# Substitutions in a nanobody against photoactive yellow protein

The target is photoactive yellow protein, a bacterial blue-light sensor. The site of interest spans helices, a strand and neighboring loops, and mixes hydrophobic side chains with asparagines and arginines.

Target sequence: MSKFIDPNILGKLGTLAQAEADGYPFGIVKVDESGKILLYNKYESELANVPIQTAVGKNFFTEVAICTNNRIFYGRFKEGMISGDLDIAFNYVFTYKMKPTNVVIHLYHDKGTNSNWIFVKLR

Starting nanobody sequence: ELQLVESGGGLVQAGGSLTVSCAASGFIEIIDFLGWSRQAPGKERELVAMIGREGYKAYADTVEGRFTISRDNAKNTLYLQMNSLKPEDTAMYYCVAMVLVDISDEVITYDYWGQGTQVTVSG

The two are predicted to dock like this:
């Protein structure tokens, strides 16, 4: 699966603020190592029908996008947190409010800023 | 082979409570999520509750606060405790097992369904 995130975006993750993130035509979610949402962009908010203020501070896997709480999606994230390496893309079906949506997922750990990112693109 | 058998449906008055059960057998170790889906006459199926391997639970907005999903790992049995029942909760309730498989960076969900148990809420 080809990774879809422009290297220029990956290079600026350390300074990516909410306003800039909201301008991209794909979902951008920043999480800490436990999965707590630190940044949740407008695109993902509209796609998932979850308000930004509702999502930030909650756990992405266990509270916001619980369809990802499984041995593959969340399991890959946990393995990345243990190893310190996470850069994987795959097709997935999100169930936003129990409705299936076909997406491409990119899980990414930025070593330079010690930050974790989930990118979501409609397919 | 994975098999799901529901029981415990019946007739109950509005405001009442009812528990439905689902016995799982076969290759149960492959299941990523167990859940309850319901279908009222003339309506689409609605996934109302789901529980993951680690016990994380999710509910549809229509039932949150009233329904509780749980499992007994020793008996491989899934439960749905339904409280404060309303006539609109009348439906055929299906146990569903969701199994995720990654095939060449394509995560596919296979759903396994029971035959259903009828819940009818009068008044």
């Amino acid at each position: 699966m080809s990774k879809f995130i422009d290297p220029n975006i990956l290079g600026k993750l350390g300074t990516l603020a909410q306003a800039e993130a909201d301008g991209y035509p794909f979902g951008i979610v920043k999480v800490d190592e436990s999965g707590k949402i630190l940044l949740y962009n407008k695109y993902e908010s509209e796609l998932a029908n979850v308000p930004i203020q509702t999502a930030v501070g909650k756990n992405f896997f266990t509270e916001v996008a619980i369809c990802t709480n499984n041995r593959i999606f969340y399991g890959r994230f946990k393995e990345g947190m243990i190893s310190g390496d996470l850069d994987i893309a795959f097709n997935y079906v999100f169930t936003y409010k129990m409705k299936p949506t076909n997406v491409v997922i990119h899980l990414y750990h930025d070593k330079g800023t010690n930050s974790n990112w989930i990118f979501v693109k409609l397919r | 082979e994975l098999q799901l058998v529901e029981s415990g449906g019946g007739l109950v008055q509005a405001g009442g409570s009812l528990t439905v059960s689902c016995a799982a057998s076969g290759f149960i170790e492959i299941i990523d999520f167990l859940g309850w889906s319901r279908q009222a006459p003339g309506k689409e199926r609605e996934l109302v509750a789901m529980i993951g391997r680690e016990g994380y639970k999710a509910y549809a907005d229509t039932v949150e606060g009233r329904f509780t999903i749980s499992r007994d790992n020793a008996k491989n049995t899934l439960y749905l405790q339904m409280n404060s029942l309303k006539p609109e909760d009348t439906a055929m309730y299906y146990c569903v097992a969701m199994v995720l498989v990654d095939i060449s960076d394509e995560v596919i969900t296979y759903d396994y369904w029971g035959q259903g148990t009828q819940v009818t809420v009068s008044g």

All structures and changes in binding described here come from computation, not measurement. Each design is compared with the parent, meaning the best design so far. Residues are numbered sequentially along each chain, not by an antibody scheme.

Design 1. With Val107→Asp in the binder's CDR3, predicted binding comes out weaker than for the parent. Neither molecule has a reliably modelled pose, so contacts cannot explain the result. Chemically, the substitution trades a small hydrophobic side chain for a charge that would be costly to bury.

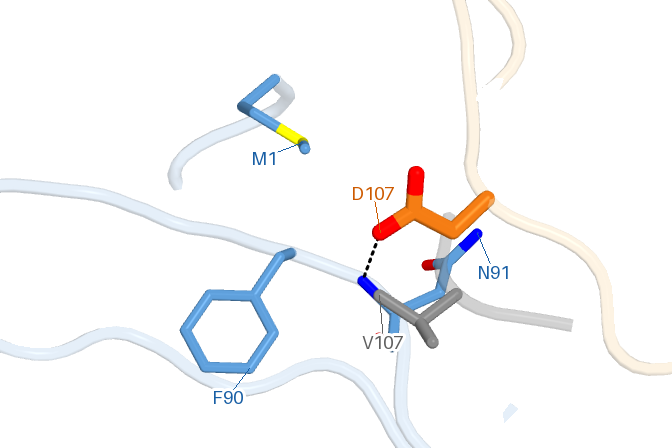
Val107→Asp near target Met1, Phe90 and Asn91, with the parent laid onto the new pose, the old side chain gray, the new one orange and target residues blue. Each close-up shows one of several predicted models, with close polar atoms joined by dashes; the discussion ignores those that don't recur across predictions.

Design 2. Under Val107→Thr, computed affinity for the target goes down. The pose is again uncertain. Threonine has nearly the shape of valine but replaces a methyl with a hydroxyl, which suggests that polarity is unwelcome here.

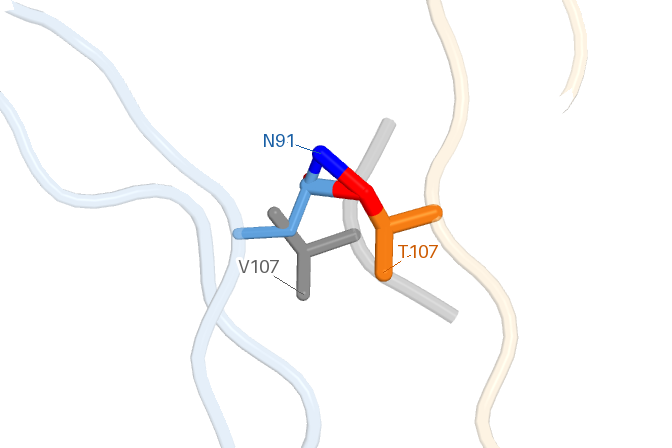
Val107→Thr beside target Asn91, with the parent laid onto the new pose.

Design 3. The predicted outcome for Lys57→Ala in CDR2 is a large gain in binding, and this design becomes the parent. The nanobody now takes a well-defined pose, in which Ala57 only grazes target Ile66. So slight a contact suggests that the benefit comes from removing lysine, whose length or charge may hinder docking.

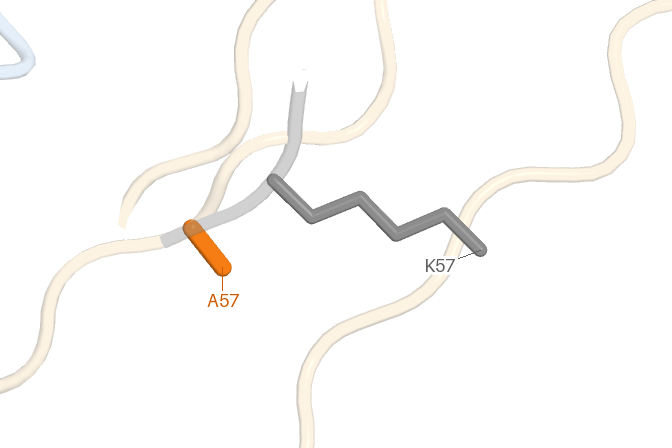
Lys57→Ala, with no target residue near enough to be drawn.

Design 4. It seems from the modelling that Val107→Phe is highly unfavorable to binding. In the parent, Val107 nestles against target Ile72, Phe90 and Tyr92, while its backbone hydrogen-bonds to that of target Asn91. The variant cannot be placed reliably. Since aspartate and threonine also lose, the position probably needs a side chain that is both nonpolar and compact.

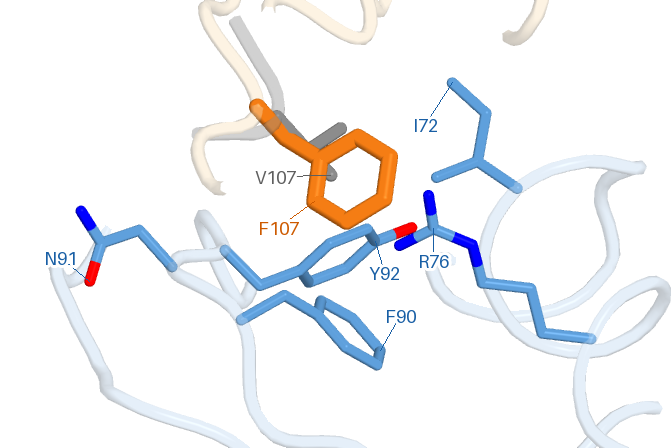
Val107→Phe among target Ile72, Arg76, Phe90, Asn91 and Tyr92.

Design 5. The Leu100→Trp variant's affinity is estimated to be higher than the parent's, and it is carried forward. At this CDR3 position, leucine rests on target Tyr92. Tryptophan keeps that contact, reaches target Cys67 and Thr95, and hydrogen-bonds to target Tyr92 and the backbone of Val93, which plausibly explains the gain. Other contacts shift too: binder Met50 picks up target Thr95, for example, while binder Tyr56 leaves target Ile66.

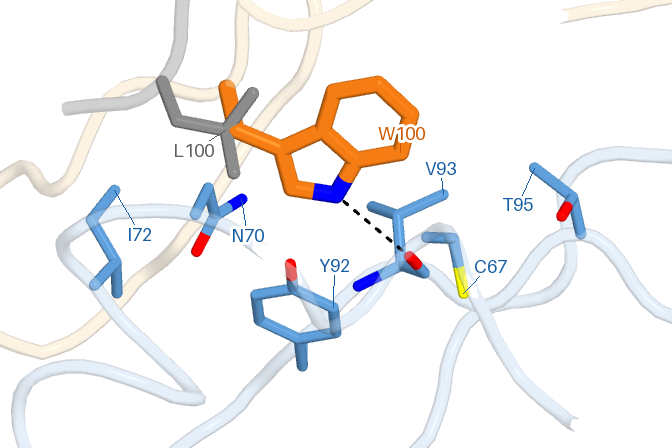
Leu100→Trp with target Cys67, Tyr92, Val93 and Thr95.

Design 6. With Phe33→His/Glu106→Asn, predicted binding comes out far weaker, and no dependable pose remains. In the parent, Phe33 of CDR1 lies against target Ile66 and Cys67. Glu106 of CDR3 hydrogen-bonds to target Asn91 and forms a salt bridge with target Arg123. Histidine makes a hydrophobic contact more polar, and asparagine lacks the charge for the bridge, so either or both could be responsible.

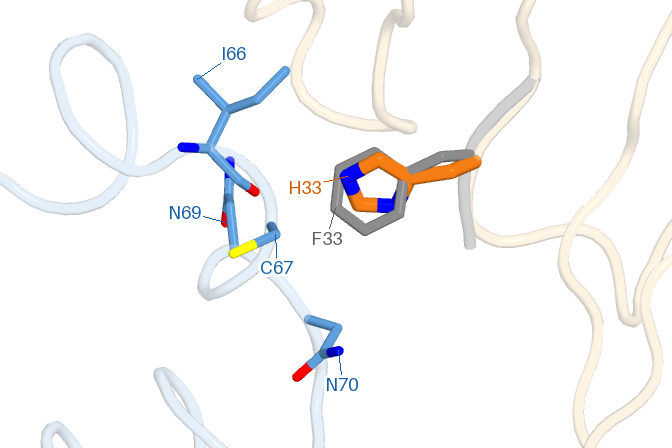
Phe33→His near target Ile66, Cys67, Asn69 and Asn70, with the variant laid onto the parent's pose.

Design 7. Under Trp100→Val/Val101→Tyr, modelled affinity drops sharply. Binder Val100 touches target Asn70 and Ile72, but gives up tryptophan's hydrogen bonds and its packing against target Cys67, Tyr92 and Thr95. Binder position 101 only brushes target Ile72 with either side chain. The contacts point toward position 100, although the two effects cannot be separated.

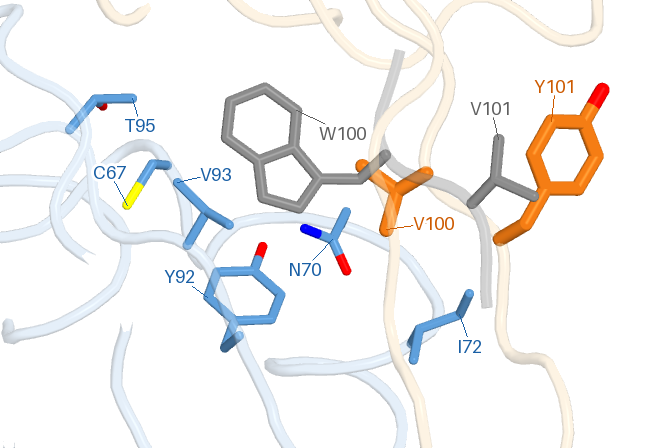
Trp100→Val/Val101→Tyr with target Cys67, Asn70, Ile72, Tyr92 and Thr95.

Design 8. The computed outcome for Trp100→Leu/Asp105→Tyr is a gain in binding, giving a new parent. Binder Tyr105 keeps aspartate's backbone hydrogen bond to target Asn91 and adds packing against target Met1, Ile88 and Phe90. The restored Leu100 contacts target Asn70 and Tyr92, and its backbone hydrogen-bonds to target Arg71, which also gains a salt bridge with binder Asp32. This design differs from design 3 only by Tyr105 and ranks above it, so the tyrosine appears useful in itself, probably by covering a hydrophobic patch.

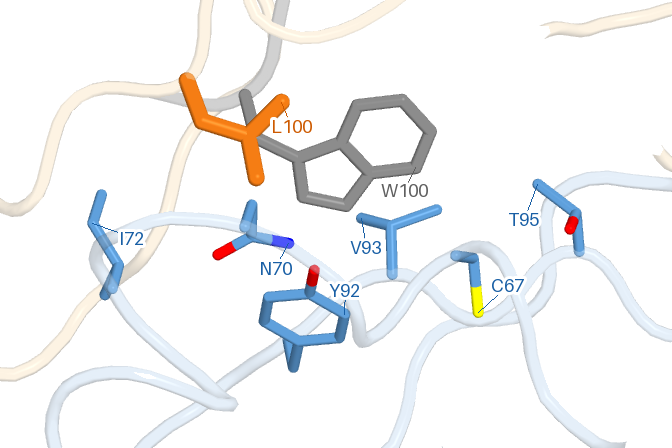
Trp100→Leu with target Cys67, Asn70, Ile72 and Tyr92.

Design 9. Placed in the parent, Tyr56→Leu in CDR2 seems unfavorable to predicted binding. Both side chains lie against target Thr62 and Ile66, but with leucine, binder Phe33 and Ala58 lose their own contacts with Ile66. Tyrosine may help seat these neighbors around that target residue.

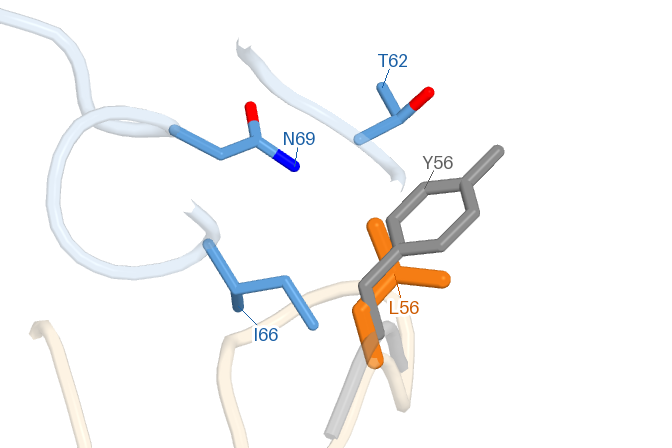
Tyr56→Leu beside target Thr62, Ile66 and Asn69.

Design 10. The Met50→Leu/Leu100→Ser variant's affinity is estimated to be far lower than the parent's, and its pose is uncertain. In the parent, Met50 of CDR2 spans target Cys67 and Met98, and Leu100 sits against target Asn70 and Tyr92. Branched leucine may not fit where flexible methionine does, and serine offers little hydrophobic surface. Neither substitution is tested alone.

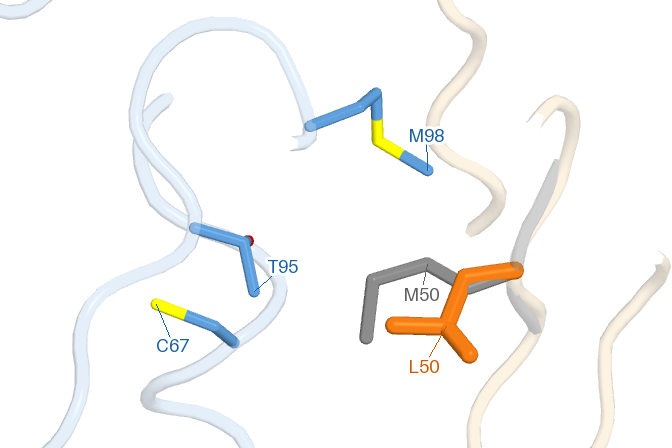
Met50→Leu near target Cys67, Thr95 and Met98, with the variant laid onto the parent's pose.

Design 11. With Tyr59→Trp in CDR2, computed binding comes out about equal, and the parent stays. Tyrosine only skims target Met98, and tryptophan does little more against target Lys97 and Met98. Binder Asp61 gains a contact with target Lys97, to no evident benefit. Position 59 appears to lie at the rim, where a larger ring adds little.

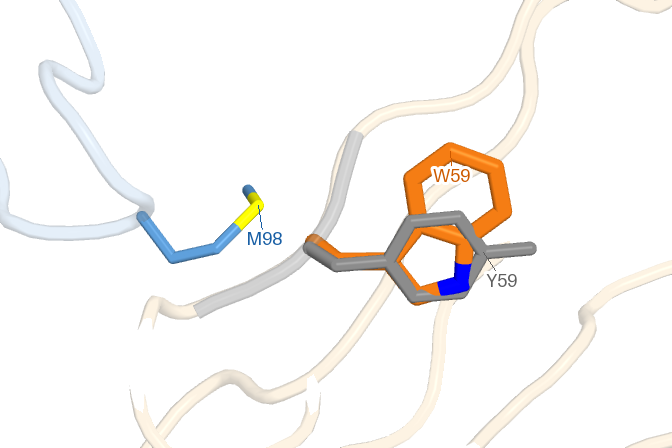
Tyr59→Trp beside target Met98.

Design 12. Under Ala57→Val, predicted affinity goes down. Both side chains make only glancing contact with target Ile66, and binder Met50 even gains packing there, so the contacts do not explain the loss. Taken with the lysine result, it suggests that this position favors a very small residue.

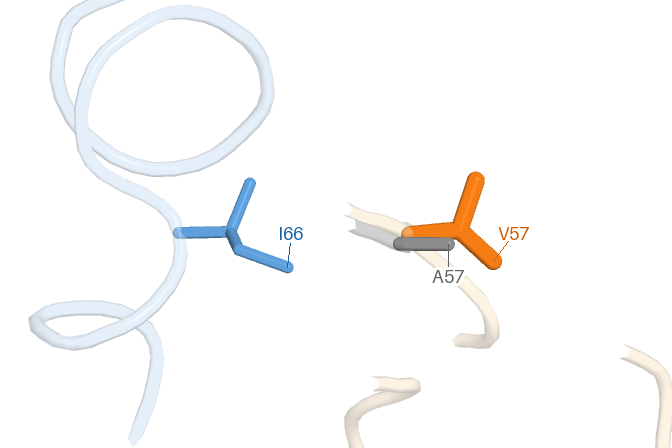
Ala57→Val beside target Ile66.

Design 13. The modelled outcome for Asp102→Thr in CDR3 is a large loss of binding. Aspartate rests against target Ile72 and forms a salt bridge with target Arg76, whereas neutral threonine scarcely reaches either. Binder Tyr105 also loses its packing against target Ile88 and Phe90. The charge pair may therefore both attract the target and hold the loop in position.

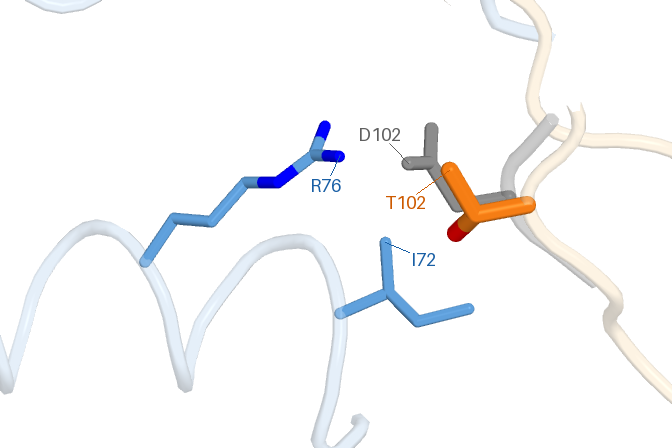
Asp102→Thr with target Ile72 and Arg76.

Design 14. It seems that Arg53→Ser/Tyr56→Trp is strongly unfavorable to predicted binding. Serine removes a positive charge near target Arg71 but makes no lasting contact. Tryptophan leaves target Thr62, lies against target Ile66, Cys67 and Asn69, and hydrogen-bonds to the target's backbone. Meanwhile, binder Phe33 loses target Ile66 and Cys67, and binder Met50 also loses Cys67. The larger ring may gain its contacts by displacing more valuable ones, though a cost from Ser53 cannot be excluded.

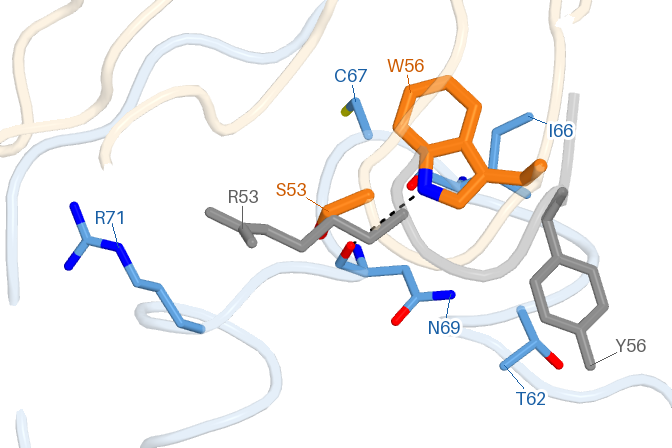
Arg53→Ser/Tyr56→Trp with target Thr62, Ile66, Cys67, Asn69 and Arg71.

Design 15. The Gly52→Ser variant's affinity is estimated to be higher than the parent's, and the substitution is kept. Glycine at this CDR2 position has no stable contact with the target. Serine touches target Asn69 and hydrogen-bonds to it, leaving the other contacts intact. The gain likely comes from a small polar group finding a partner without crowding its neighbors.

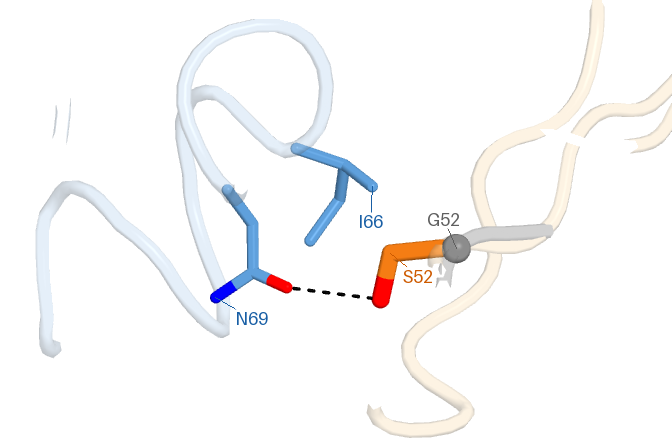
Gly52→Ser near target Ile66 and Asn69.

Design 16. With Leu100→Tyr, predicted binding comes out weaker than for the parent. Tyrosine still contacts target Asn70 and Tyr92, but lacks leucine's backbone hydrogen bond to target Arg71. Binder Ile30 and Asp32 gain hydrogen bonds to that arginine, while binder Phe33 loses target Asn70. Size alone is an unlikely cause, since tryptophan helps in an earlier parent. Tyrosine may disturb its neighbors without supplying tryptophan's extra contacts.

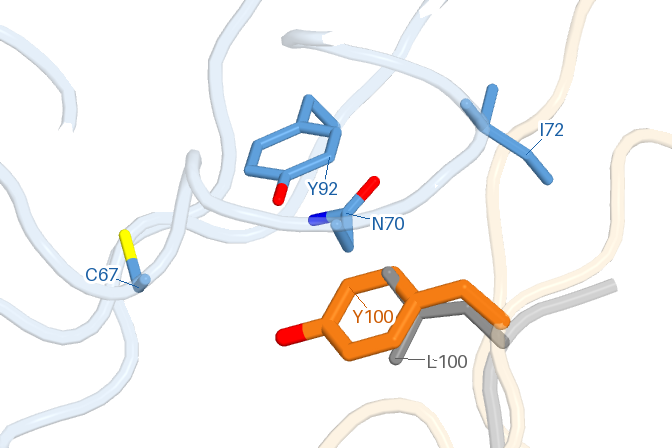
Leu100→Tyr with target Cys67, Asn70, Ile72 and Tyr92.

The best overall is design 15, which carries Gly52→Ser/Lys57→Ala/Asp105→Tyr relative to the start. Its predicted binding is far stronger than the starting nanobody's, and its interface is modelled with confidence.

Final sequence: ELQLVESGGGLVQAGGSLTVSCAASGFIEIIDFLGWSRQAPGKERELVAMISREGYAAYADTVEGRFTISRDNAKNTLYLQMNSLKPEDTAMYYCVAMVLVDISYEVITYDYWGQGTQVTVSG

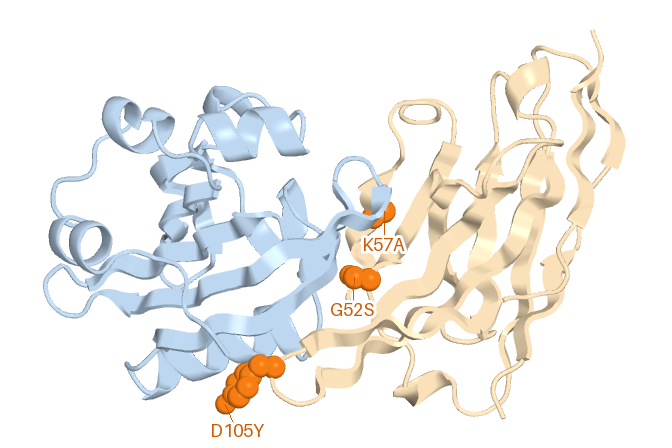
The whole final complex, with the target pale blue, the binder pale orange and the side chains that differ from the start as orange spheres.

The predictions favor a CDR3 that pairs its backbone with target Asn91 and covers the hydrophobic surface alongside, using an aromatic Tyr105 and a compact, nonpolar Val107. Binder position 100 suits a substantial hydrophobic side chain against target Tyr92: leucine, or tryptophan in the one setting where it is introduced. Acidic binder residues Asp32, Asp102 and Glu106 meet target Arg71, Arg76 and Arg123 respectively, with the clearest evidence for Asp102.

Around target Ile66 and Cys67, the predictions favor keeping binder Phe33, Met50 and Tyr56 together, with a small alanine at 57 and a serine at 52 to hydrogen-bond with target Asn69. They disfavor polar or bulky residues at binder position 107, larger side chains at 57, tyrosine at 100 and loss of the charge at 102. An added contact is best judged alongside whatever its neighbors give up.